A surface that mixes charged and nonpolar side chains poses a double problem: a binder must cover the greasy parts while replacing the water it strips from the polar ones. Here that surface belongs to a putative bromo adjacent homology (BAH) domain, RING/FYVE/PHD-type zinc finger protein from sunflower, Helianthus annuus, and the binder is an antibody Fv. All structures and binding effects described are computed, and none is measured.

Target sequence: MMWNFFHSYIFLSYTKNLFIARLNDVVGLFVCTVGDYVRIRSHDPKTSVYVARVQSLDVEHQMVRIQRYYFPEETKQGRKRFHGTKEVISSNHYDVQSIHAIQGKCVVRSLENYMTLKCVGVDDYFCRFEYDCVEKCIVNDSVAVYCDCQMPCNPDLFMVQCNGCECWFHPSCKGMKDKDAKRLTKFLCSKKCSDDDAK

Starting antibody: VH: EVQLVESGGDLVKPGGSLKLSCAASRFDMKYDDMSWVRQTPDKRLEWVATINDDGSRKYYPDSVKGRFTISRDNAKNTLYLQMSSLRSEDTAMYYCARGLEDVILYWGQGTSVTVSS VL: DVVMTQTPLSLPVSLGDQASISCRSSQSLKLDDYDYDLHWYLQKPGQSPKVLMYKASHRVSGVSDRFSGSGSGTDFTLKISRVEAEDLGVYFCSQGLNGPLTFGAGTKLELK

Backbone model:
């Protein structure tokens, strides 16, 4: 019964550049169209999938042009402390794939929208950086920075807000443990700050 | 089925100009890079021009750069090739092409251009 | 530009024969450990080219499993296990990895 899923892909109108596919083991259909984010089967034995955005489709030949997103580990610079677990990095790496390589849809959000999620699922990602896969460098430098370290925030790490300046700080950069910072009723980032300024 | 139909090919003298058109049907061109590829009388295939989905980027080989201009009208689902300063070596069958990256999935029927003195 | 060299230029066959067509590039077409930027097209008599294979070894949907592609680096082969009448025509390889999109000169598959 389940082996029929691999042979039951349903393709809709080519004039809309979309198709319907069934996930293996999943009851239901999903529509894949231009602009959707998808997980693509990876040939890398260490990772099972990569994230991509659909750029264009050919229903007749069952092919898709995708924009590849990179996990931080896949870039030359590698994963840094400020990278979130669900972070992906957009790129100028375009590719063509069979639609059968699509493992399912996912969602890539801005960091701001990602941080509003109550529960982060397996298909939830966020993006704020751009990678040039030819020059092997990060090209987007407009990302907000925080704390004395002046690094981007990691949404998976606890930060404490100063009651004075309202800026955000890592507890470790202030010489304290996360648990101790969580107990504070008031935090000031330096002697010169005052919570009277926070008003 | 997807169709690409070229028109505007003609017999012209060296130095002349032509504008080729390609009408696309049964798909929306606006999501795709589109190309022109020509087949010379010796049956060799040569890439001529590519334009990205919104027309903001255009690419040409050195052999036609400065003489040919690719353009598109996504509202009309139509691709164009403006050719000027035509030379005898531009004599070919001109195909409209739709592809994903450099994989050409559809070729038109072709329109014939002959440049002869 | 990357030069694509096809051999043979003409390949006479009988129906049911196996056929093998070579394409050699002047530069490596490697994309990653599994994929190469090498594509195959068939132009039947009086027709426009049609896509057969992409990334050296992947058949486009609807192409018979009698066709197989192989190769790596600079040397690539298209094989037809049992030639049928509908397979006759001119086969072109292409690449677009570096510089302009370029094509081989073609291999004509024809009856003896």
């Amino acid at each position: 019964m389940m082996w029929n899923f691999f042979h039951s892909y349903i393709f809709l109108s080519y004039t809309k550049n979309l198709f319907i596919a069934r996930l293996n083991d999943v009851v239901g259909l999903f529509v894949c169209t231009v602009g959707d984010y998808v997980r693509i089967r990876s040939h890398d034995p260490k990772t099972s999938v990569y994230v991509a955005r659909v750029q264009s489709l050919d229903v007749e030949h069952q092919m898709v042009r995708i924009q590849r997103y990179y996990f931080p580990e896949e870039t030359k610079q590698g994963r840094k402390r400020f990278h979130g677990t669900k972070e992906v990095i957009s790129s100028n790496h375009y590719d063509v794939q069979s639609i059968h390589a699509i493992q399912g849809k996912c969602v890539v959000r801005s960091l701001e929208n990602y941080m509003t999620l109550k529960c982060v699922g397996v298909d939830d990602y966020f993006c704020r950086f751009e990678y040039d896969c030819v020059e092997k460098c990060i090209v987007n430098d407009s990302v907000a920075v925080y704390c004395d370290c002046q690094m981007p925030c990691n949404p998976d790490l606890f930060m404490v807000q100063c009651n004075g300046c309202e800026c955000w700080f890592h507890p470790s950069c202030k010489g304290m443990k996360d648990k101790d910072a969580k107990r504070l009723t008031k935090f000031l980032c330096s002697k010169k700050c005052s919570d009277d300024d926070a008003k | 089925e997807v169709q690409l139909v070229e028109s505007g090919g003609d017999l012209v003298k060296p130095g002349g100009s032509l504008k080729l058109s390609c009408a696309a049907s049964r798909f929306d061109m606006k999501y795709d890079d589109m190309s022109w590829v020509r087949q010379t009388p010796d049956k060799r295939l040569e890439w001529v021009a590519t334009i990205n989905d919104d027309g903001s980027r255009k690419y040409y080989p050195d052999s036609v750069k400065g003489r040919f201009t690719i353009s598109r009208d996504n509202a009309k689902n139509t691709l164009y090739l403006q050719m000027s300063s035509l030379r005898s070596e531009d004599t070919a069958m001109y195909y409209c092409a739709r592809g994903l990256e450099d994989v050409i999935l559809y070729w038109g029927q072709g329109t014939s251009v002959t440049v002869s003195s | 530009d990357v030069v694509m060299t096809q051999t043979p230029l003409s390949l006479p066959v009988s129906l049911g024969d196996q056929a093998s067509i070579s394409c050699r590039s002047s530069q490596s077409l490697k994309l990653d450990d599994y994929d190469y930027d090498l594509h195959w097209y068939l132009q039947k008599p009086g027709q426009s080219p049609k896509v057969l294979m992409y990334k050296a070894s992947h058949r486009v949907s609807g192409v018979s499993d009698r066709f197989s592609g192989s190769g790596s680096g600079t040397d690539f082969t298209l094989k037809i296990s049992r030639v049928e009448a509908e397979d006759l025509g001119v086969y072109f390889c292409s690449q677009g990895l570096n510089g302009p999109l370029t094509f081989g000169a073609g291999t004509k598959l024809e009856l003896k």

Heavy and light chain residues carry the prefixes H: and L:, and target residues carry none. Numbering is sequential along each chain. Each variant is built on the running best, initially the starting antibody, and compared with it.

The first variant has tryptophan in place of L:Tyr34, a CDR-L1 residue resting against His43. The mutation is predicted to diminish binding greatly. No reliable binding arrangement emerges, perhaps because the larger indole fits poorly beside this target loop.

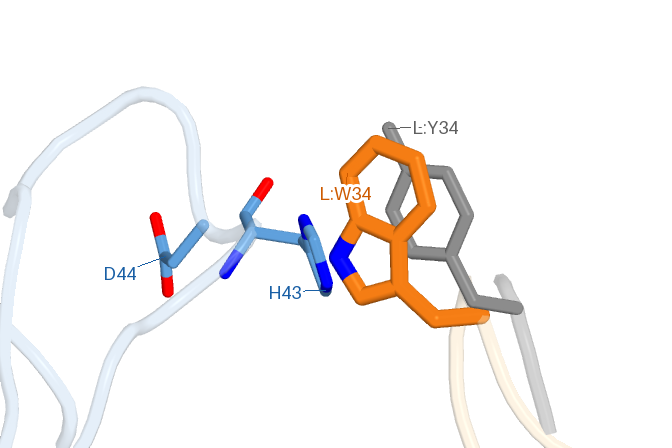
Tryptophan in place of L:Tyr34 near His43 and Asp44, with the old side chain gray, the new one orange and target residues blue. In every panel, a dashed line is a polar contact in that particular model; the description keeps to bonds found in a majority of the models.

Leucine in place of H:Gly99 in CDR-H3 is paired with glutamate in place of L:Asp35 in CDR-L1. Neither original residue keeps steady contact with the target. Computed binding goes down sharply. The complex becomes too uncertain to interpret, and the earlier contacts offer no explanation.

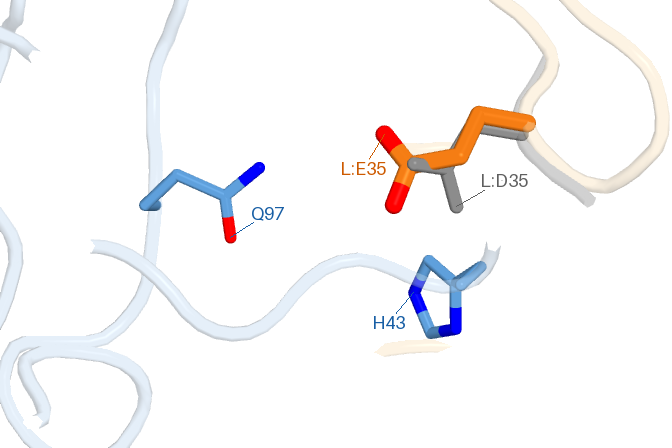
Glutamate in place of L:Asp35, overlaid on the earlier pose, with His43 and Gln97.

Next come glycine in place of H:Phe27, which grazes Tyr14 and Thr15, and arginine in place of H:Leu100, which lies against Ser56, Met63, Val64, Arg65 and Val96. This variant is expected to be a much weaker binder. Its placement is uncertain. Arginine would bring positive charge onto a partly nonpolar patch beside Arg65, though losing the phenyl ring could also unsettle CDR-H1.

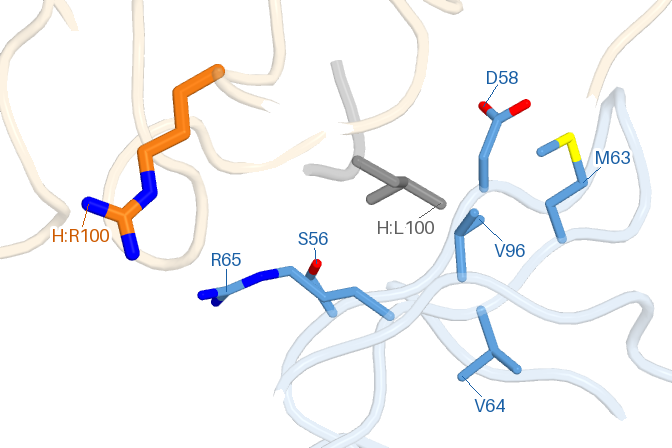
Arginine in place of H:Leu100, overlaid on the earlier pose, with Met63, Val64, Arg65 and Val96.

Proline in place of H:Asp53 alters a CDR-H2 position with no lasting target contact. The modelled interface improves, and this variant becomes the running best. Proline makes no steady contact either, and H:Arg98 stops packing against Asp58, so contacts do not explain the gain. An indirect effect on the loop is possible.

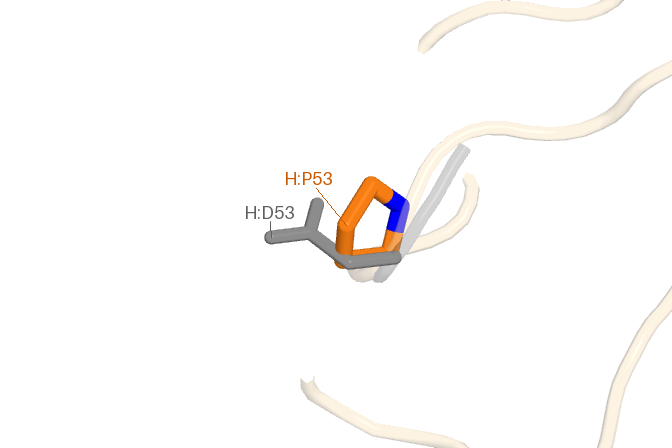
Proline in place of H:Asp53, with no target residue near enough to draw.

Another variant combines glutamine in place of H:Asp32, which hydrogen-bonds to Ser56, with histidine in place of L:Tyr54, a framework residue lying on Met63. The pair is expected to reduce affinity severely. Without a trustworthy model of the complex, either a disturbed hydrogen bond or poorer cover for the methionine could be responsible.

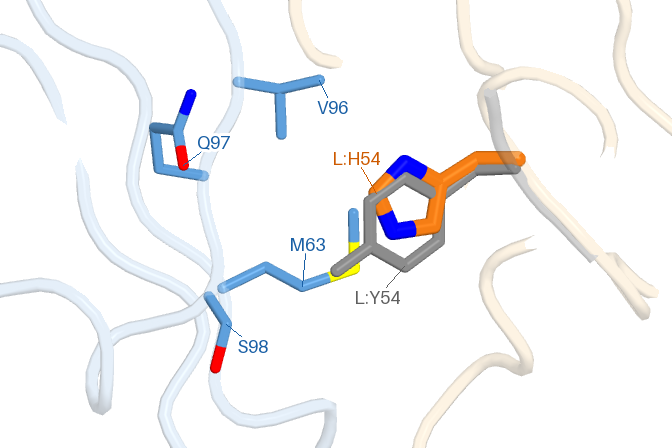
Histidine in place of L:Tyr54, overlaid on the earlier pose, with Met63, Val96 and Ser98.

Threonine in place of H:Leu105, which touches Asp58, His61 and Met63 from CDR-H3, accompanies glutamate in place of L:Asp35, which has no steady partner. Together they are predicted to boost binding, and both join the running best.

Threonine hydrogen-bonds to Asp58 while still touching Met63, plausibly suiting this boundary between polar and nonpolar surface. The glutamate sits near Asp95, a like charge. Elsewhere, H:Tyr31 gains a backbone hydrogen bond to Arg65, L:Val51 meets His61, and L:Tyr54 bonds to the Ser98 backbone, while H:Tyr106 loses its hydrogen bond to His61. The benefit may lie in this wider resettling and cannot be assigned to either mutation.

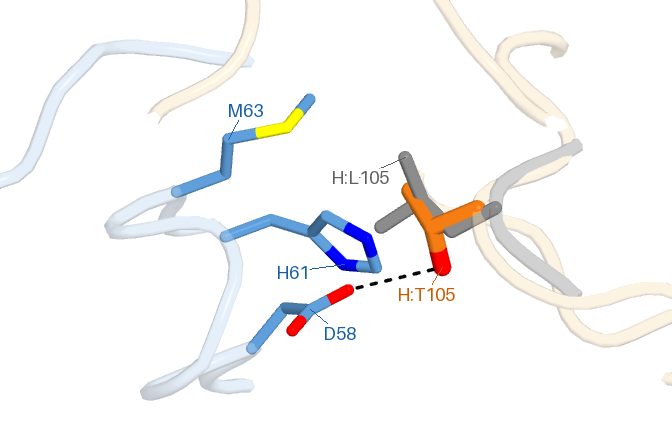
Threonine in place of H:Leu105, with Asp58, His61 and Met63.

Leucine in place of H:Gly99, still without a steady partner, now comes with valine in place of H:Glu101, which packs against Arg65, Tyr94 and Asp95 and forms a salt bridge with Arg65. Computed binding goes up, and both mutations are carried forward.

Valine keeps the packing without the salt bridge, while leucine makes no steady contact. Removing a carboxylate beside Asp95 may repay the lost ion pair, though leucine could contribute by shaping the loop. The running best now holds both H:Leu99 and L:Glu35, the pair that fared badly in the starting antibody, so their effect apparently depends on context.

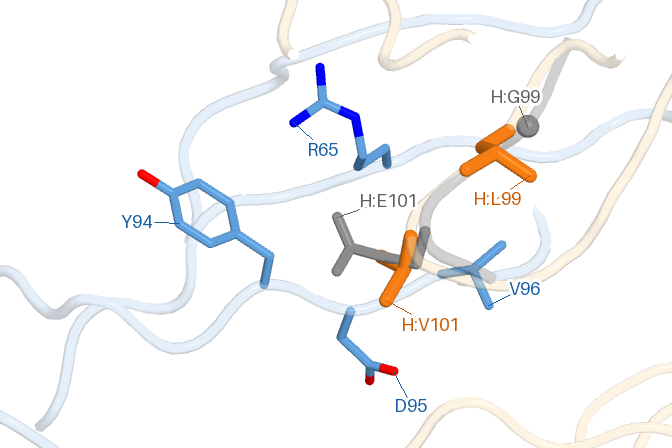
Valine in place of H:Glu101 and leucine in place of H:Gly99, with Arg65, Tyr94, Asp95 and Val96.

In CDR-H1, glutamate in place of H:Asp28, which has no steady contact, is combined with asparagine in place of H:Tyr31, which touches Val34 and Ser56 and makes a backbone hydrogen bond to Arg65. Predicted binding is essentially unchanged, and the running best stands. Glutamate finds no partner, while asparagine keeps the Val34 contact and the backbone bond, suggesting that the aromatic ring is dispensable.

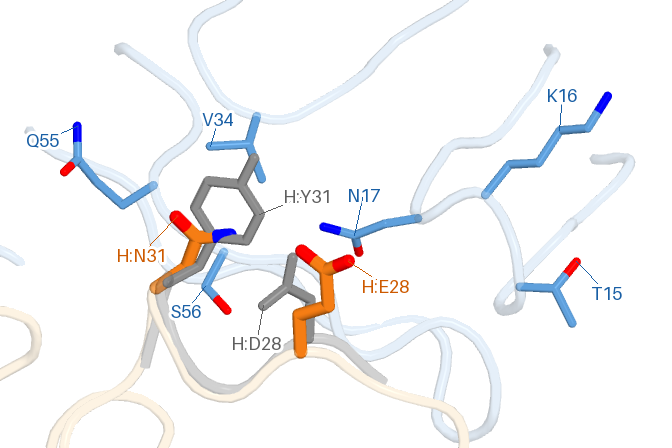
Asparagine in place of H:Tyr31 and glutamate in place of H:Asp28, with Asn17, Val34 and Ser56.

Glutamate in place of the unengaged H:Asp28 is also tried with glycine in place of L:Tyr34, which now touches His43 and Asp44. Computed binding holds level, and neither is kept. The glutamate brushes Thr15 and Lys16, and glycine loses the tyrosine's contacts. H:Val103 meets Met63, and L:Asp33 replaces L:Glu35 as the like charge near Asp95. Position 34 of the light chain seems to tolerate lost bulk better than added bulk.

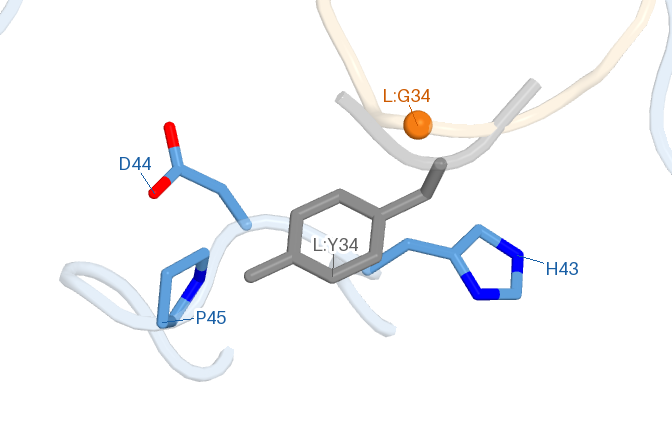
Glycine in place of L:Tyr34, with His43, Asp44 and Pro45.

A further variant joins glutamate in place of H:Asp28 to lysine in place of H:Arg57 in CDR-H2, where neither original holds on to the target. Expected affinity stays about the same, as does the running best. Glutamate only skims Thr15 and Asn17, and lysine finds no partner, consistent with charge-preserving changes at the periphery.

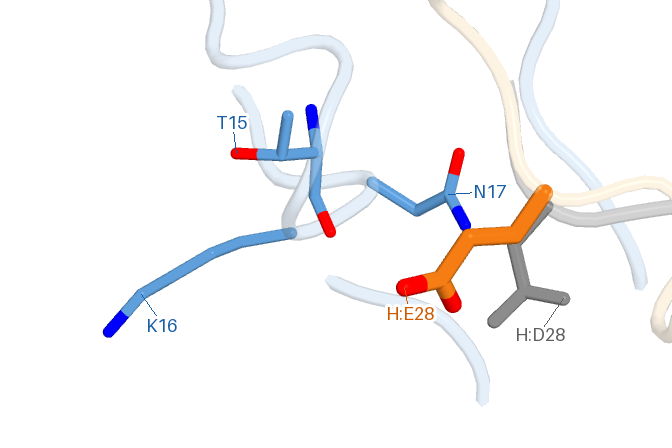
Glutamate in place of H:Asp28, with Thr15, Lys16 and Asn17.

Aspartate in place of H:Pro53, which now grazes Arg65, is paired with valine in place of H:Thr105, which bonds to Asp58 and touches Met63. The modelled interface is about as good as before, and the running best is retained.

Aspartate likewise grazes Arg65. Valine keeps the Met63 contact but cannot hydrogen-bond to Asp58. H:Arg98 loses its hold on Asp58 and its bond to Ser56, while H:Tyr106 regains its bond to His61. Threonine's compact, branched shape may therefore matter more than its hydroxyl, although the accompanying reversal clouds the comparison.

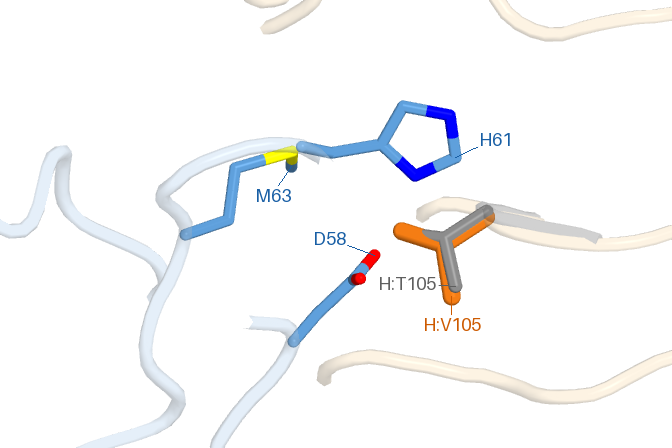
Valine in place of H:Thr105, with Asp58, His61 and Met63.

Asparagine in place of H:Arg26, a CDR-H1 residue without steady contact, comes with lysine in place of L:Tyr54, which covers Met63 and Val96 and bonds to the Ser98 backbone. The modelled interface deteriorates drastically. No dependable pose results. A flexible, charged side chain is probably a poor substitute for a ring on this nonpolar patch.

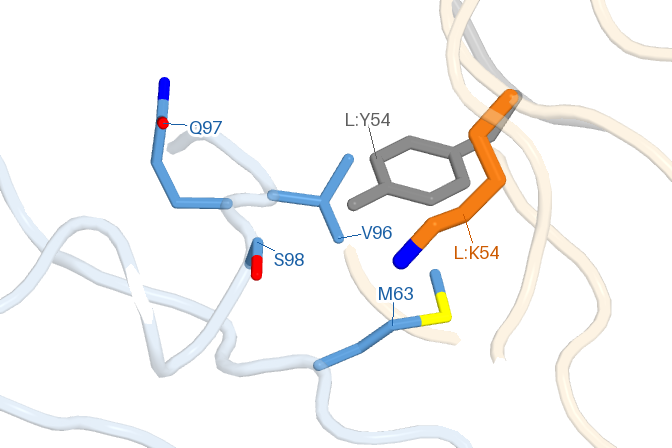
Lysine in place of L:Tyr54, overlaid on the earlier pose, with Met63, Val96 and Ser98.

Serine in place of H:Thr105 and valine in place of L:Tyr54 alter two neighbors of Met63, the first also bonded to Asp58 and the second also reaching Val96 and Ser98. The variant is expected to be a weaker binder and is set aside. Serine only brushes Asp58, His61 and Met63, and valine scarcely reaches Met63. The H:Arg98 salt bridge to Asp58 and the H:Leu100 contact with Arg65 also vanish. Shrinking both side chains likely loosens the packing.

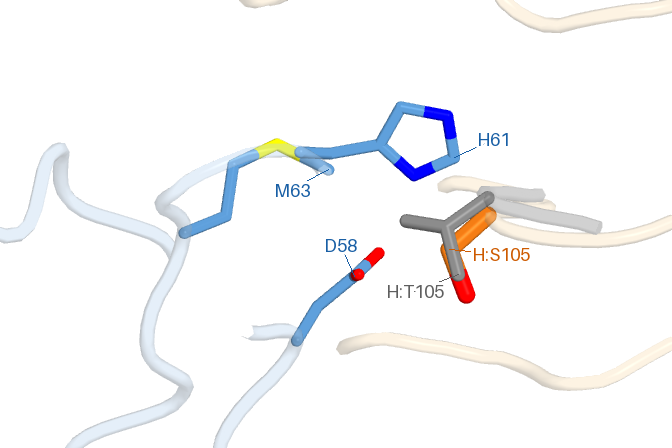
Serine in place of H:Thr105, with Asp58, His61 and Met63.

Histidine in place of H:Tyr31, which contacts Val34, Ser56 and Arg65, is combined with alanine in place of H:Val101, which rests on Arg65, Tyr94 and Asp95. The mutations are predicted to diminish binding and are dropped. Histidine keeps only the Val34 contact, and alanine just grazes Arg65 and Val96, although H:Leu100 picks up Ser56. Alanine may be too small, or the lost backbone bond, which asparagine preserved, may be the cost.

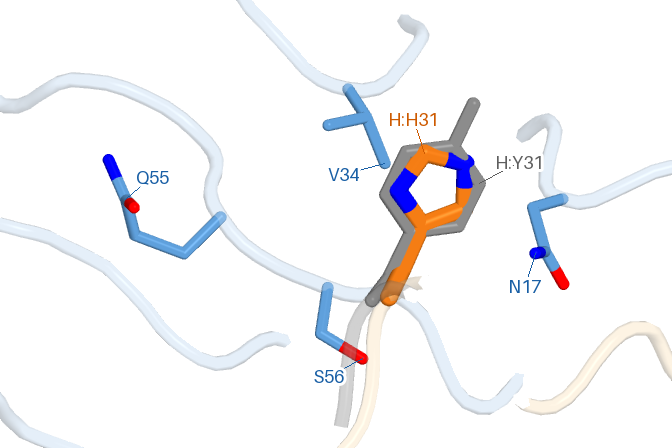
Histidine in place of H:Tyr31, with Asn17, Val34 and Ser56.

Asparagine in place of H:Asp28, which lacks a steady partner, accompanies asparagine in place of L:Tyr54, the residue spanning Met63, Val96 and Ser98. Computed binding falls steeply, and the antibody has no convincing placement. Every replacement of L:Tyr54 comes with another mutation, but their shared decline points to the tyrosine, whose ring and hydroxyl a short amide probably cannot replace.

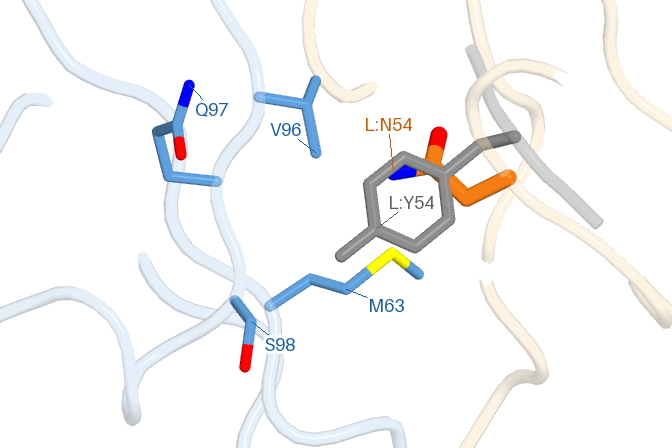
Asparagine in place of L:Tyr54, overlaid on the earlier pose, with Met63, Val96 and Ser98.

The best design overall carries H:Pro53, H:Leu99, H:Val101, H:Thr105 and L:Glu35. Its interface is modelled with confidence, and it is expected to be a far stronger binder than the starting antibody.

Final antibody: VH: EVQLVESGGDLVKPGGSLKLSCAASRFDMKYDDMSWVRQTPDKRLEWVATINPDGSRKYYPDSVKGRFTISRDNAKNTLYLQMSSLRSEDTAMYYCARLLVDVITYWGQGTSVTVSS VL: DVVMTQTPLSLPVSLGDQASISCRSSQSLKLDDYEYDLHWYLQKPGQSPKVLMYKASHRVSGVSDRFSGSGSGTDFTLKISRVEAEDLGVYFCSQGLNGPLTFGAGTKLELK

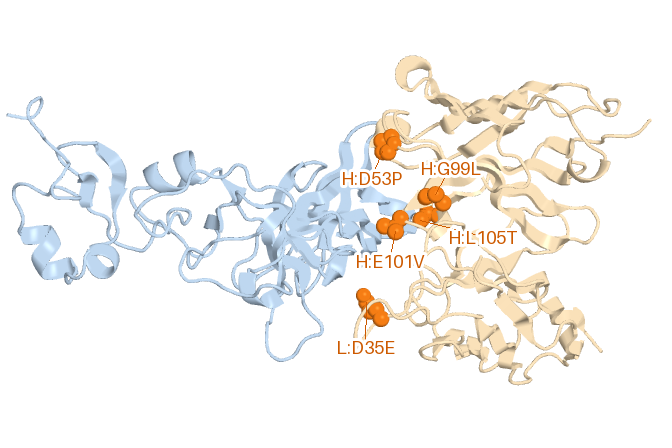
The final complex, with the target pale blue, the antibody pale orange and the side chains that differ from the start as orange spheres.

The predictions favor a binder that covers Met63 and Val96 with an aliphatic side chain at H:100 and tyrosine at L:54, whose hydroxyl can reach the Ser98 backbone. They favor a compact, branched residue at H:105 and valine at H:101, against Arg65, Tyr94 and Asp95. Polar partners complete the modelled interface: H:Arg98 and H:Tyr106 at Asp58, H:Asp32 at Ser56, and L:Lys55 at Asp95. Of these, only H:Asp32 is varied, and never alone.

There is more latitude at H:28 and H:57, and at H:31 when its backbone bond to Arg65 survives. The changes to avoid, mostly inferred from paired mutations, are positive charge at H:100, replacement of L:Tyr54, very small residues at H:101 or H:105, and tryptophan at L:34.